The target is a toxin from Acidobacteriota.

Target sequence: MANSYKITEFAVSDLKEIWEYIAEFNSESASRTINELTEKFHLLANNPMLGRTEHDYIIGLRSFPYKKYVIYYFPTENGVEIYRVFHGARNIEDSFEDYFEGLKS

Starting nanobody, numbered sequentially along the chain: QVQLVESGGGLVQAGGSLRLSCAASGRGFDMLTVAWFRQAPGKEREFVAAVRWDGRTEYADSVKGRFTISRDNAKNTVFLQMNSLKPEDTAVYYCAAVYLHLEVSNEEHYEYWGQGTQVTVSS

Modelled complex:
């Protein structure tokens, strides 16, 4: 069984925003940044407990910093699920409200 | 989530051309990597070509110089232009997609699959 990662639609949207911001200045740098983050997703899939626990925000959530970004993810049976990717200075408590609303539905 | 529909297959003489289309529905097409795989009768499915979300392409050695993959994000569609077709290109061609994966030639990483379209190249 190979460990793998899946990327939530929330994280896809986050990565698109990151790409678009950098691409205004240099599209090759934007693509390189996304590829570097994706390499970290693979690392986390093989080492799901590597990130710091973030139970205070969401039970089971972990975080892993990379450059200016923080990758938020959940360990899964076969790897990880990448939930969000934020710039490190962001107020993250308000950003997770949509997760809890999605669970109620 | 993402649904893929292939079209454009058919019968063509050796040396001819066909253009396959893969229409995607669902969200986030511009973050999808889309690939074509093919399976000939009695053979394992093999990688043909991929176009990454960032526009970079990769091709199997057997099709380099003859096939061109491209994407049109406005139409949520990926195309495979197949020129100089040979009988050994005869196969069912499958469109496959995944968000943001770096390994484009490994079919195990692809989450979404079309039903396939038949390409037959006669000599």
């Amino acid at each position: 069984m190979a460990n793998s990662y899946k990327i939530t639609e929330f994280a896809v949207s986050d990565l698109k925003e990151i790409w678009e911001y950098i691409a205004e200045f240099n599209s090759e740098s934007a693509s390189r940044t996304i590829n570097e983050l994706t390499e970290k997703f693979h690392l986390l899939a093989n080492n799901p407990m590597l990130g710091r626990t973030e139970h205070d925000y969401i039970i089971g959530l972990r975080s892993f910093p990379y450059k200016k970004y923080v990758i938020y993810y959940f360990p899964t049976e076969n790897g990880v699920e990448i939930y969000r990717v934020f710039h490190g200075a962001r107020n993250i408590e308000d950003s997770f409200e949509d997760y809890f609303e999605g669970l109620k539905s | 989530q993402v649904q893929l529909v292939e079209s454009g297959g058919g019968l063509v003489q050796a040396g001819g051309s066909l253009r396959l289309s893969c229409a995607a529905s669902g969200r986030g097409f511009d973050m999808l990597t889309v690939a074509w795989f093919r399976q000939a009768p009695g053979k394992e499915r093999e990688f043909v070509a991929a176009v990454r979300w960032d526009g970079r392409t990769e091709y199997a050695d057997s099709v380099k110089g003859r096939f061109t993959i491209s994407r049109d994000n406005a139409k949520n569609t990926v195309f495979l232009q197949m020129n100089s077709l040979k009988p050994e290109d005869t196969a069912v061609y499958y469109c496959a997609a995944v968000y943001l994966h770096l390994e484009v030639s490994n079919e195990e990483h692809y989450e979404y699959w079309g039903q396939g379209t038949q390409v037959t190249v006669s000599s």

All structures and changes in binding here are computed, not measured.

Round 1. Mutations: R56G+H101R. Predicted binding: about unchanged relative to the starting design, which remains the template. Arg101 rests against target Tyr5 as histidine did, and Gly56 gives up only a glancing contact with target Asn35. Binder Leu102 also loses target Thr38.

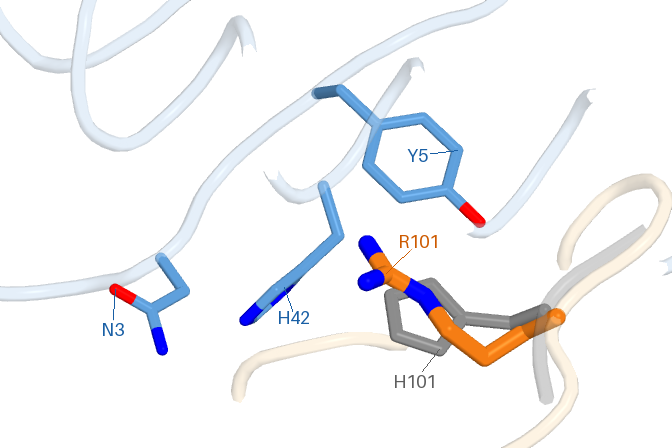
H101R near target Asn3, Tyr5 and His42, with the old side chain gray, the new one orange and target residues blue. These views use one predicted model apiece and draw its polar contacts as dashes; the text goes by what most predictions agree on, which may be fewer bonds.

Round 2. Swapping in W53L is predicted to leave the nanobody a weaker binder. Trp53 lies across target Trp19, Ser31 and Ile34, whereas the leucine variant cannot be placed reliably. A smaller aliphatic side chain probably covers this patch less well than an aromatic ring. Trp53 stays.

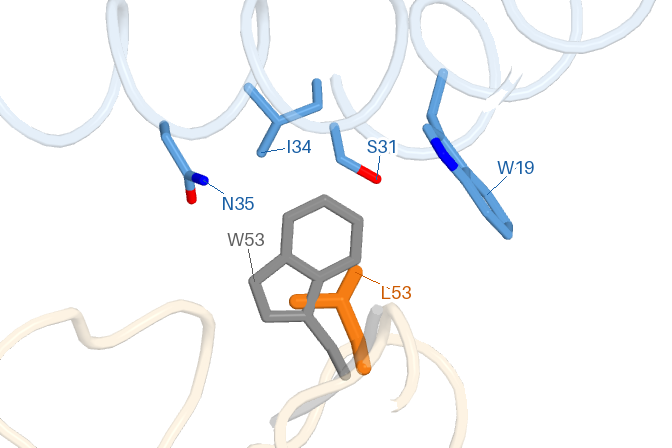
W53L laid onto the template's pose, with target Trp19, Ser31, Ile34 and Asn35.

Round 3. The R27T+R56H variant, modelled with the target, is seemingly no different as a binder and is not kept. Thr27 grazes target Glu9 as arginine did. His56 makes no lasting contact, binder Arg52 loses its hydrogen bond to target Asn35, and binder Glu111 meets target Lys6. Neither replaced arginine appears essential here.

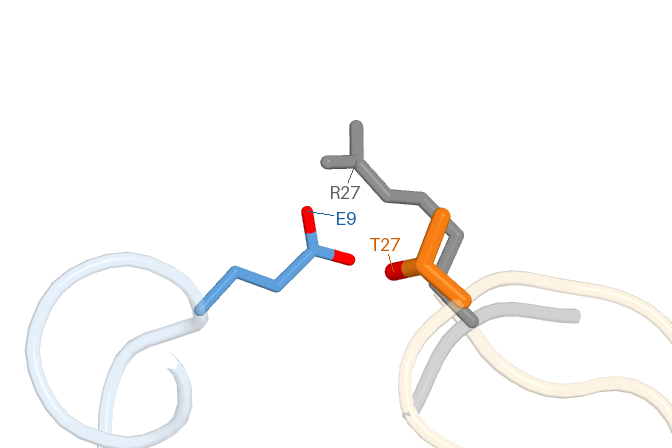
R27T beside target Glu9.

Round 4. Put simply, W53L+D54T+H101T makes the binder stick far less tightly in the prediction, so the template stands. The original residues touch target Trp19, Ser31, Ile34 and Tyr5, and the variant has no dependable pose. The drop exceeds that for W53L alone, suggesting a further cost from one or both threonines.

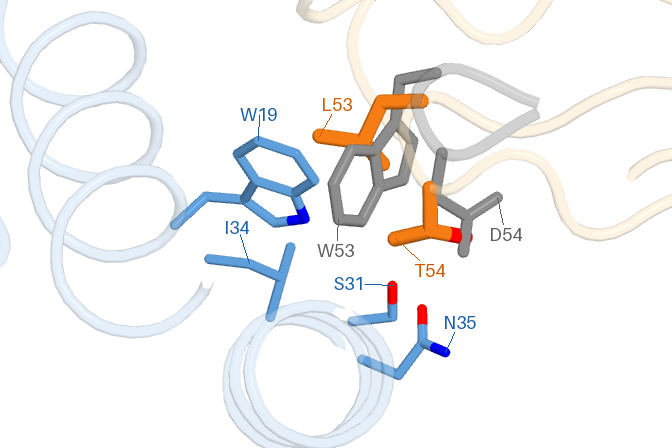
W53L+D54T with target Trp19, Ser31, Ile34 and Asn35.

Round 5. What N106Q+H109Y does is leave predicted binding about as it was. Neither original residue holds the target steadily, nor does Gln106, and Tyr109 only brushes target Asn3. Binder Gln1 gains a backbone hydrogen bond to target Glu9 and binder Tyr99 reaches target Ile7, without evident benefit. The pair is dropped.

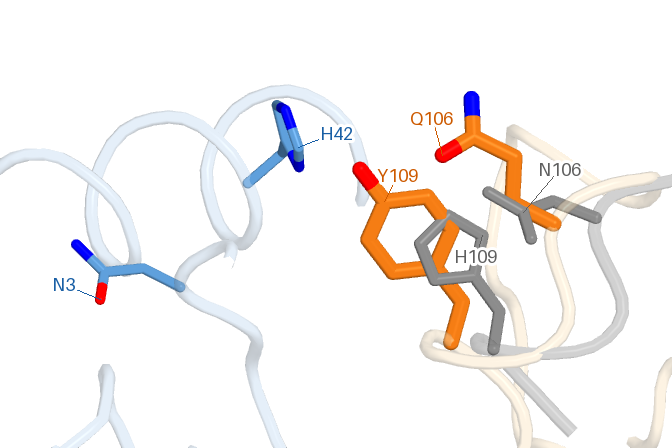
N106Q+H109Y with target Asn3 and His42.

Round 6. Mutations: T33D+H101R. Predicted binding: greatly improved, making this the template. Arg101 keeps the contact with target Tyr5 and adds a hydrogen bond to its backbone. Binder Trp53 replaces Arg52 as a hydrogen-bond partner of target Asn35, binder Leu100 trades target Leu15 for Ile34, and binder Leu102 gains target His42.

Position 33 has no stable target contact before or after. Since H101R brought no gain alongside R56G, Asp33 may help indirectly by arranging the loops, but its effect is not isolated.

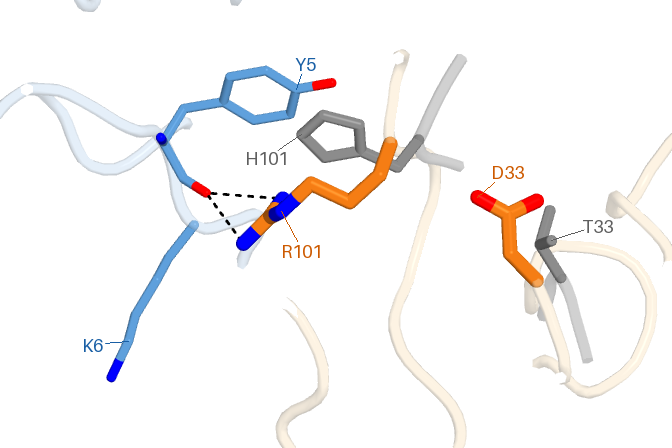
T33D+H101R with target Tyr5 and Lys6.

Round 7. Swapping in R52K is expected to give an equally good binder. Neither side chain engages the target steadily in this template, and the positive charge is conserved, which may explain the tolerance. Binder Leu100 picks up target Thr38. Arg52 stays.

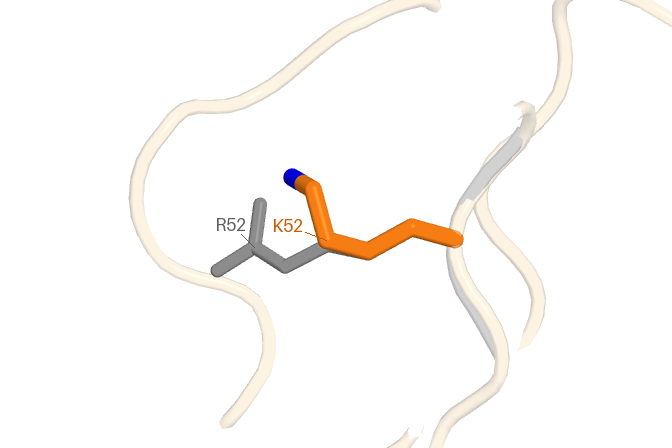
R52K, with no target residue close enough to draw.

Round 8. The D30N+D54K+Y99R variant, as modelled, is a much weaker binder and is discarded. In the template, Asp30 forms a salt bridge with target Lys16, Asp54 hydrogen-bonds to target Asn35, and Tyr99 covers target Val12. The variant's placement is uncertain. Neutralizing one acid, reversing another and putting a charge beside valine could each contribute.

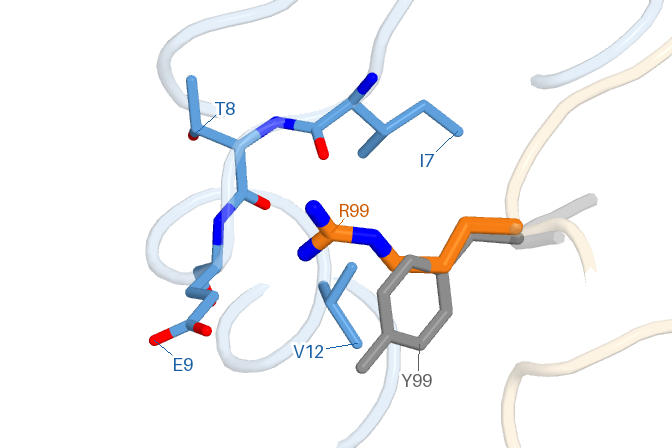
Y99R laid onto the template's pose, with target Ile7, Thr8, Glu9 and Val12.

Round 9. D54N makes the binder stick far less tightly, by prediction. The hydrogen bond from Asp54 to target Asn35 fades to a marginal contact, and binder Trp53 loses its own bond to that residue. Asparagine is nearly the same size, so the charged carboxylate, a stronger acceptor, probably holds this small network together. Asp54 is retained.

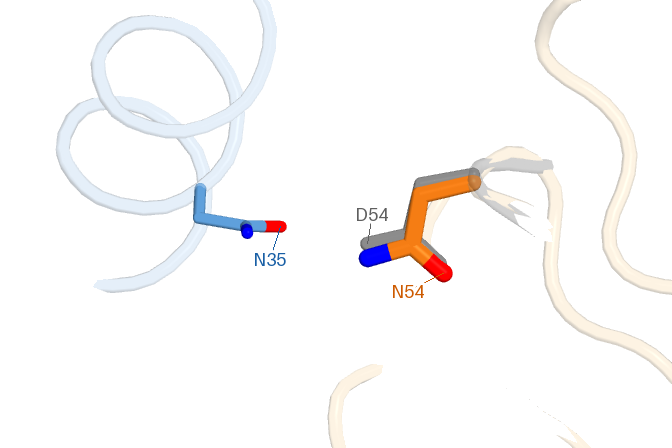
D54N beside target Asn35.

Round 10. What G28Y does is boost predicted binding, and it joins the template. Glycine offers no lasting contact, while Tyr28 lies along target Val12, Ser13 and Lys16. The ring likely helps by covering more of this helix face. Binder Met31 shifts from target Trp19 to Leu15, and binder Leu100 loses target Ile34.

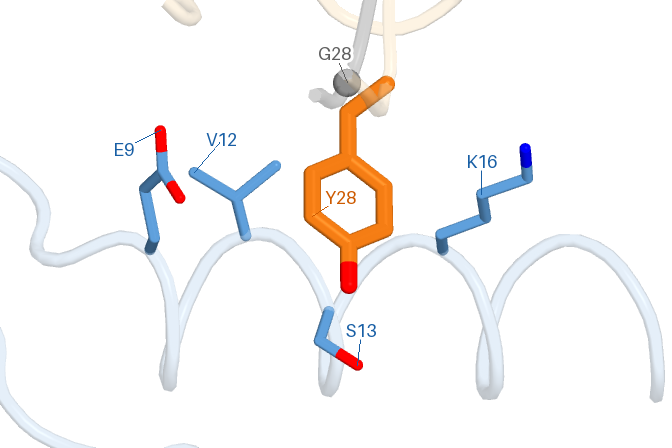
G28Y with target Glu9, Val12, Ser13 and Lys16.

Round 11. Mutations: Y28F+R56F. Predicted binding: about level with the template, which stays. Phe28 keeps target Val12 and Ser13 but not Lys16, and Phe56 loses a faint contact with target Asn35. Other changes, including a new salt bridge from binder Arg27 to target Glu9, may compensate. The Tyr28 hydroxyl looks dispensable in this setting.

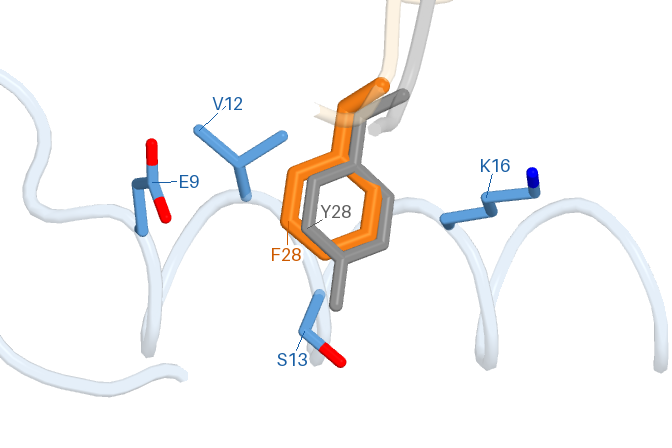
Y28F with target Glu9, Val12, Ser13 and Lys16.

Round 12. Swapping in Y99G+L100V+R101S is predicted to leave a far weaker binder, and the set is rejected. The original stretch touches target Val12, Ile7 and Tyr5, with backbone-mediated hydrogen bonds to the last. No trustworthy pose emerges for the variant. Shortening all three side chains plausibly removes too much of the loop's binding surface.

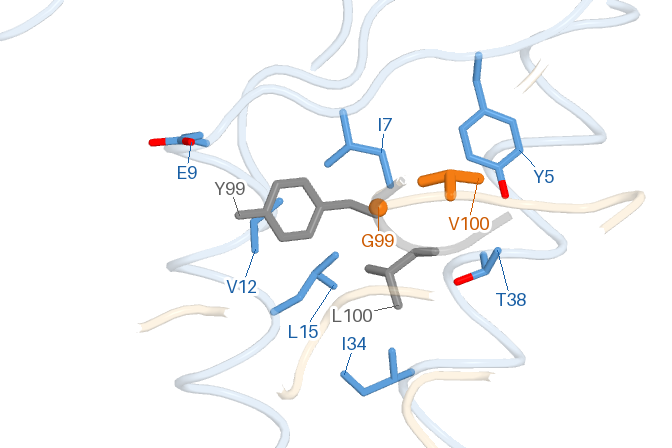
Y99G+L100V laid onto the template's pose, with target Tyr5, Ile7, Val12 and their neighbours.

Round 13. The W53Y+R101I+L102M variant, modelled in complex, is seemingly a stronger binder and becomes the template. Tyr53 gives up target Trp19, keeps Ile34 and the bond to Asn35, and hydrogen-bonds to the backbone of target Ser31. Ile101 only skims target Tyr5, but Met102 now makes a backbone hydrogen bond to it, keeping target Glu39 and His42 while losing Thr38.

Binder Asp54 exchanges its bond to target Asn35 for contact with Ser31, binder Tyr28 reaches target Glu9, and binder Asp30 sits near the like-charged target Glu20. The new hydrogen bonds may outweigh the losses, though no single mutation can be credited.

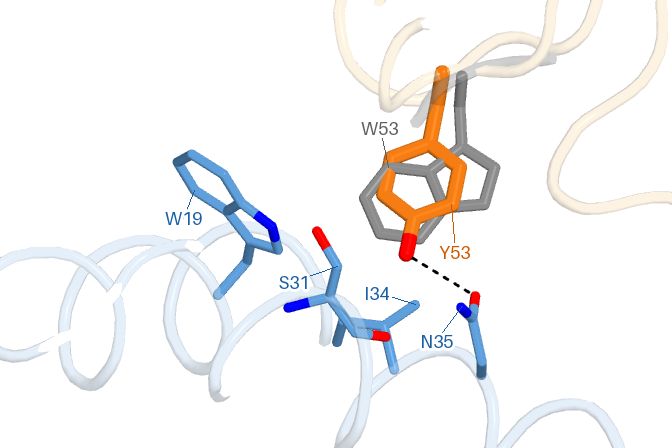
W53Y with target Trp19, Ser31, Ile34 and Asn35.

Round 14. Put simply, Y28N+Y53D+L100I is expected to make the binder stick much less tightly, and it is set aside. The variant cannot be positioned with confidence. Small polar residues replace the rings on target Val12 and Ile34, probably stripping cover from both helices. Isoleucine's different branching might also disturb the fit Leu100 has with target Ile7 and Ile34.

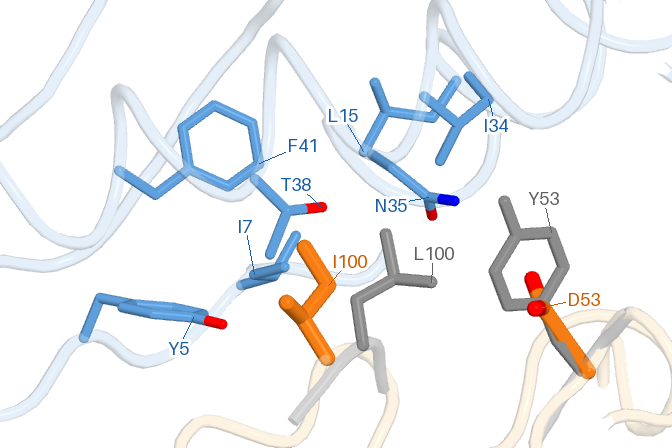
Y53D+L100I laid onto the template's pose, with target Tyr5, Ile7, Ile34, Asn35 and their neighbours.

Round 15. What Y28F+Y99F+I101L does is sharply reduce predicted binding, so the template holds. Phe28 loses target Glu9 but keeps Val12, Ser13 and Lys16. Phe99 still meets target Val12, and Leu101 remains marginal at target Tyr5. Both tyrosine hydroxyls are gone, but the contacts do not explain so large a drop.

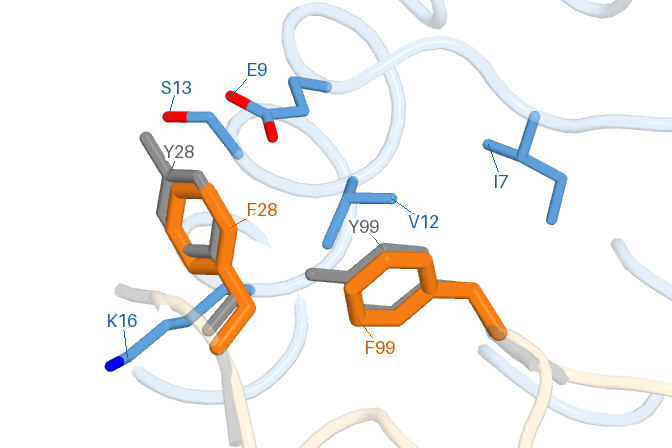
Y28F+Y99F with target Ile7, Glu9, Val12, Ser13 and Lys16.

Round 16. Mutations: D30K+M102V+E108Y. Predicted binding: weakened relative to the template, which is kept. Lys30 leans on target Trp19, removing the like-charge pairing with target Glu20 but also the salt bridge to Lys16. Val102 touches target Tyr5 without the backbone bond and no longer reaches Glu39 or His42. Tyr108 loses a slight contact with target Ala2. The cost probably lies at binder position 30, 102 or both.

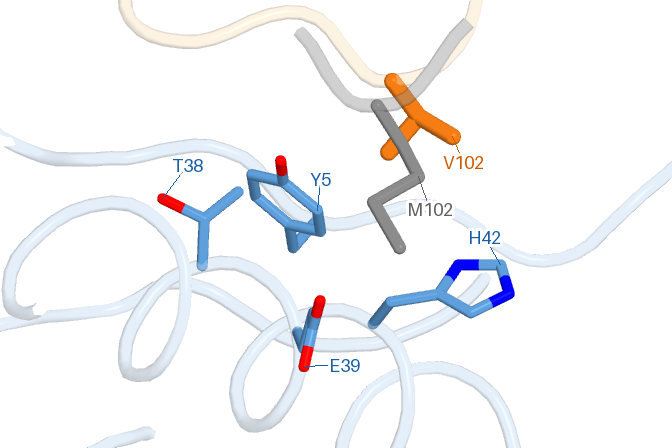
M102V with target Tyr5, Thr38, Glu39 and His42.

Round 17. Swapping in R27H+Y99Q gives a much weaker binder in the model and is not carried forward. His27 gains a hydrogen bond to target Glu9, and Gln99 still touches target Val12. However, the binder shifts: its Gln1 and Tyr28 lose target Glu9, and its Asp30 no longer nestles against target Lys16. The Tyr99 ring may help seat the binder, although His27 could also drive the shift.

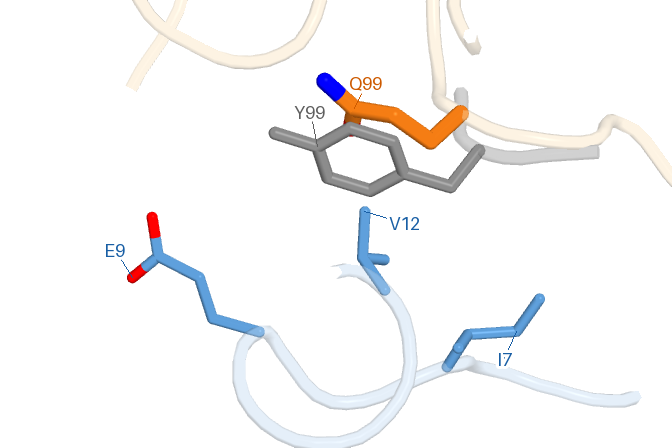
Y99Q with target Ile7, Glu9 and Val12.

Round 18. The modelled Y28A+Y53W variant is seemingly a weaker binder, leaving the template unchanged. Ala28 scarcely reaches target Val12 and Lys16. Trp53 regains target Trp19 but lacks the bond to target Ser31, and binder Asp30 and Asp54 lose some packing. The result fits the gain from Tyr28 in round 10, though the returning tryptophan may contribute.

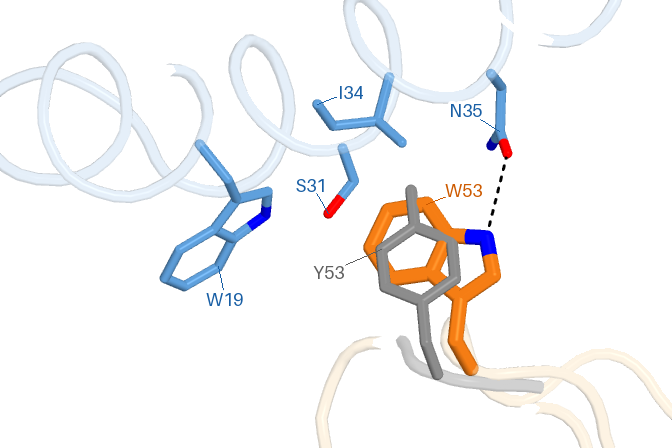
Y53W with target Trp19, Ser31, Ile34 and Asn35.

Round 19. Y53N+R56Y is computed to make the binder stick far less tightly and is not adopted. Template residues Tyr53 and Arg56 both hydrogen-bond to target Asn35, and Tyr53 also holds target Ser31 and Ile34. Neither replacement keeps a stable contact. Added packing of binder Met102 against target Ser4 and Tyr5 apparently cannot make up for this.

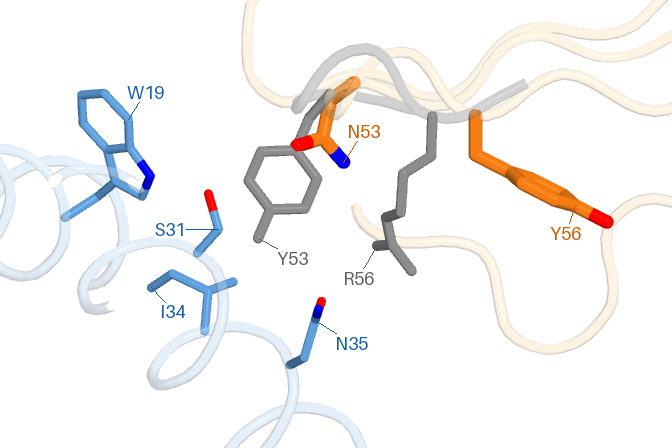
Y53N+R56Y with target Trp19, Ser31, Ile34 and Asn35.

The best design is the round 13 template, carrying G28Y+T33D+W53Y+H101I+L102M. It is predicted to bind far better than the start, and its interface is modelled with confidence.

Final sequence: QVQLVESGGGLVQAGGSLRLSCAASGRYFDMLDVAWFRQAPGKEREFVAAVRYDGRTEYADSVKGRFTISRDNAKNTVFLQMNSLKPEDTAVYYCAAVYLIMEVSNEEHYEYWGQGTQVTVSS

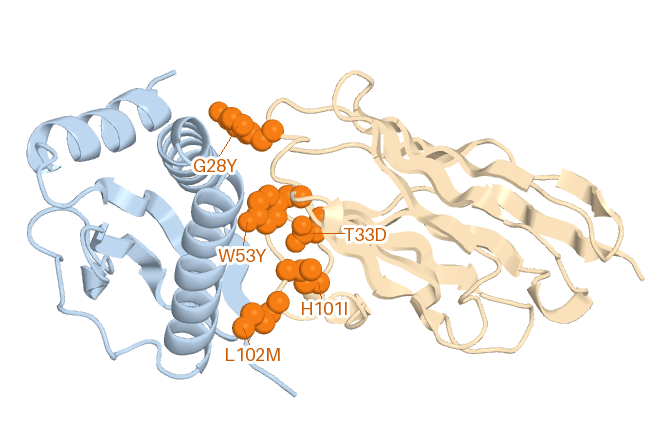
The final complex, with the target pale blue, the binder pale orange and side chains that differ from the start as orange spheres.

The predictions favor aromatic rings on both target helices: tyrosine at binder position 28 along target Glu9, Val12, Ser13 and Lys16, and tyrosine or tryptophan at 53 against target Ser31, Ile34 and Asn35, with tyrosine in the best design. Binder Met31, Tyr99 and Leu100 cover the hydrophobic surface formed by target Ile7, Val12, Leu15 and Ile34. Binder positions 100 and 102 make backbone hydrogen bonds to target Tyr5, and methionine or leucine at 102 reaches target Glu39 and His42.

Among polar residues, they favor keeping binder Asp30 opposite target Lys16 and binder Asp54 near target Ser31 and Asn35. Binder Asp33 accompanies a large gain without a direct contact. Positions 27, 52, 56, 106 and 109 appear tolerant in earlier templates, although Arg56 and His109 contact the target in the final one.

The clearest things to avoid are leucine at 53 and asparagine at 54. Combinations that remove the ring at 28, 53 or 99, replace Asp30, shorten 100 or 102, or turn both Tyr28 and Tyr99 into phenylalanine are also predicted to bind worse, though each mutation's share is unresolved.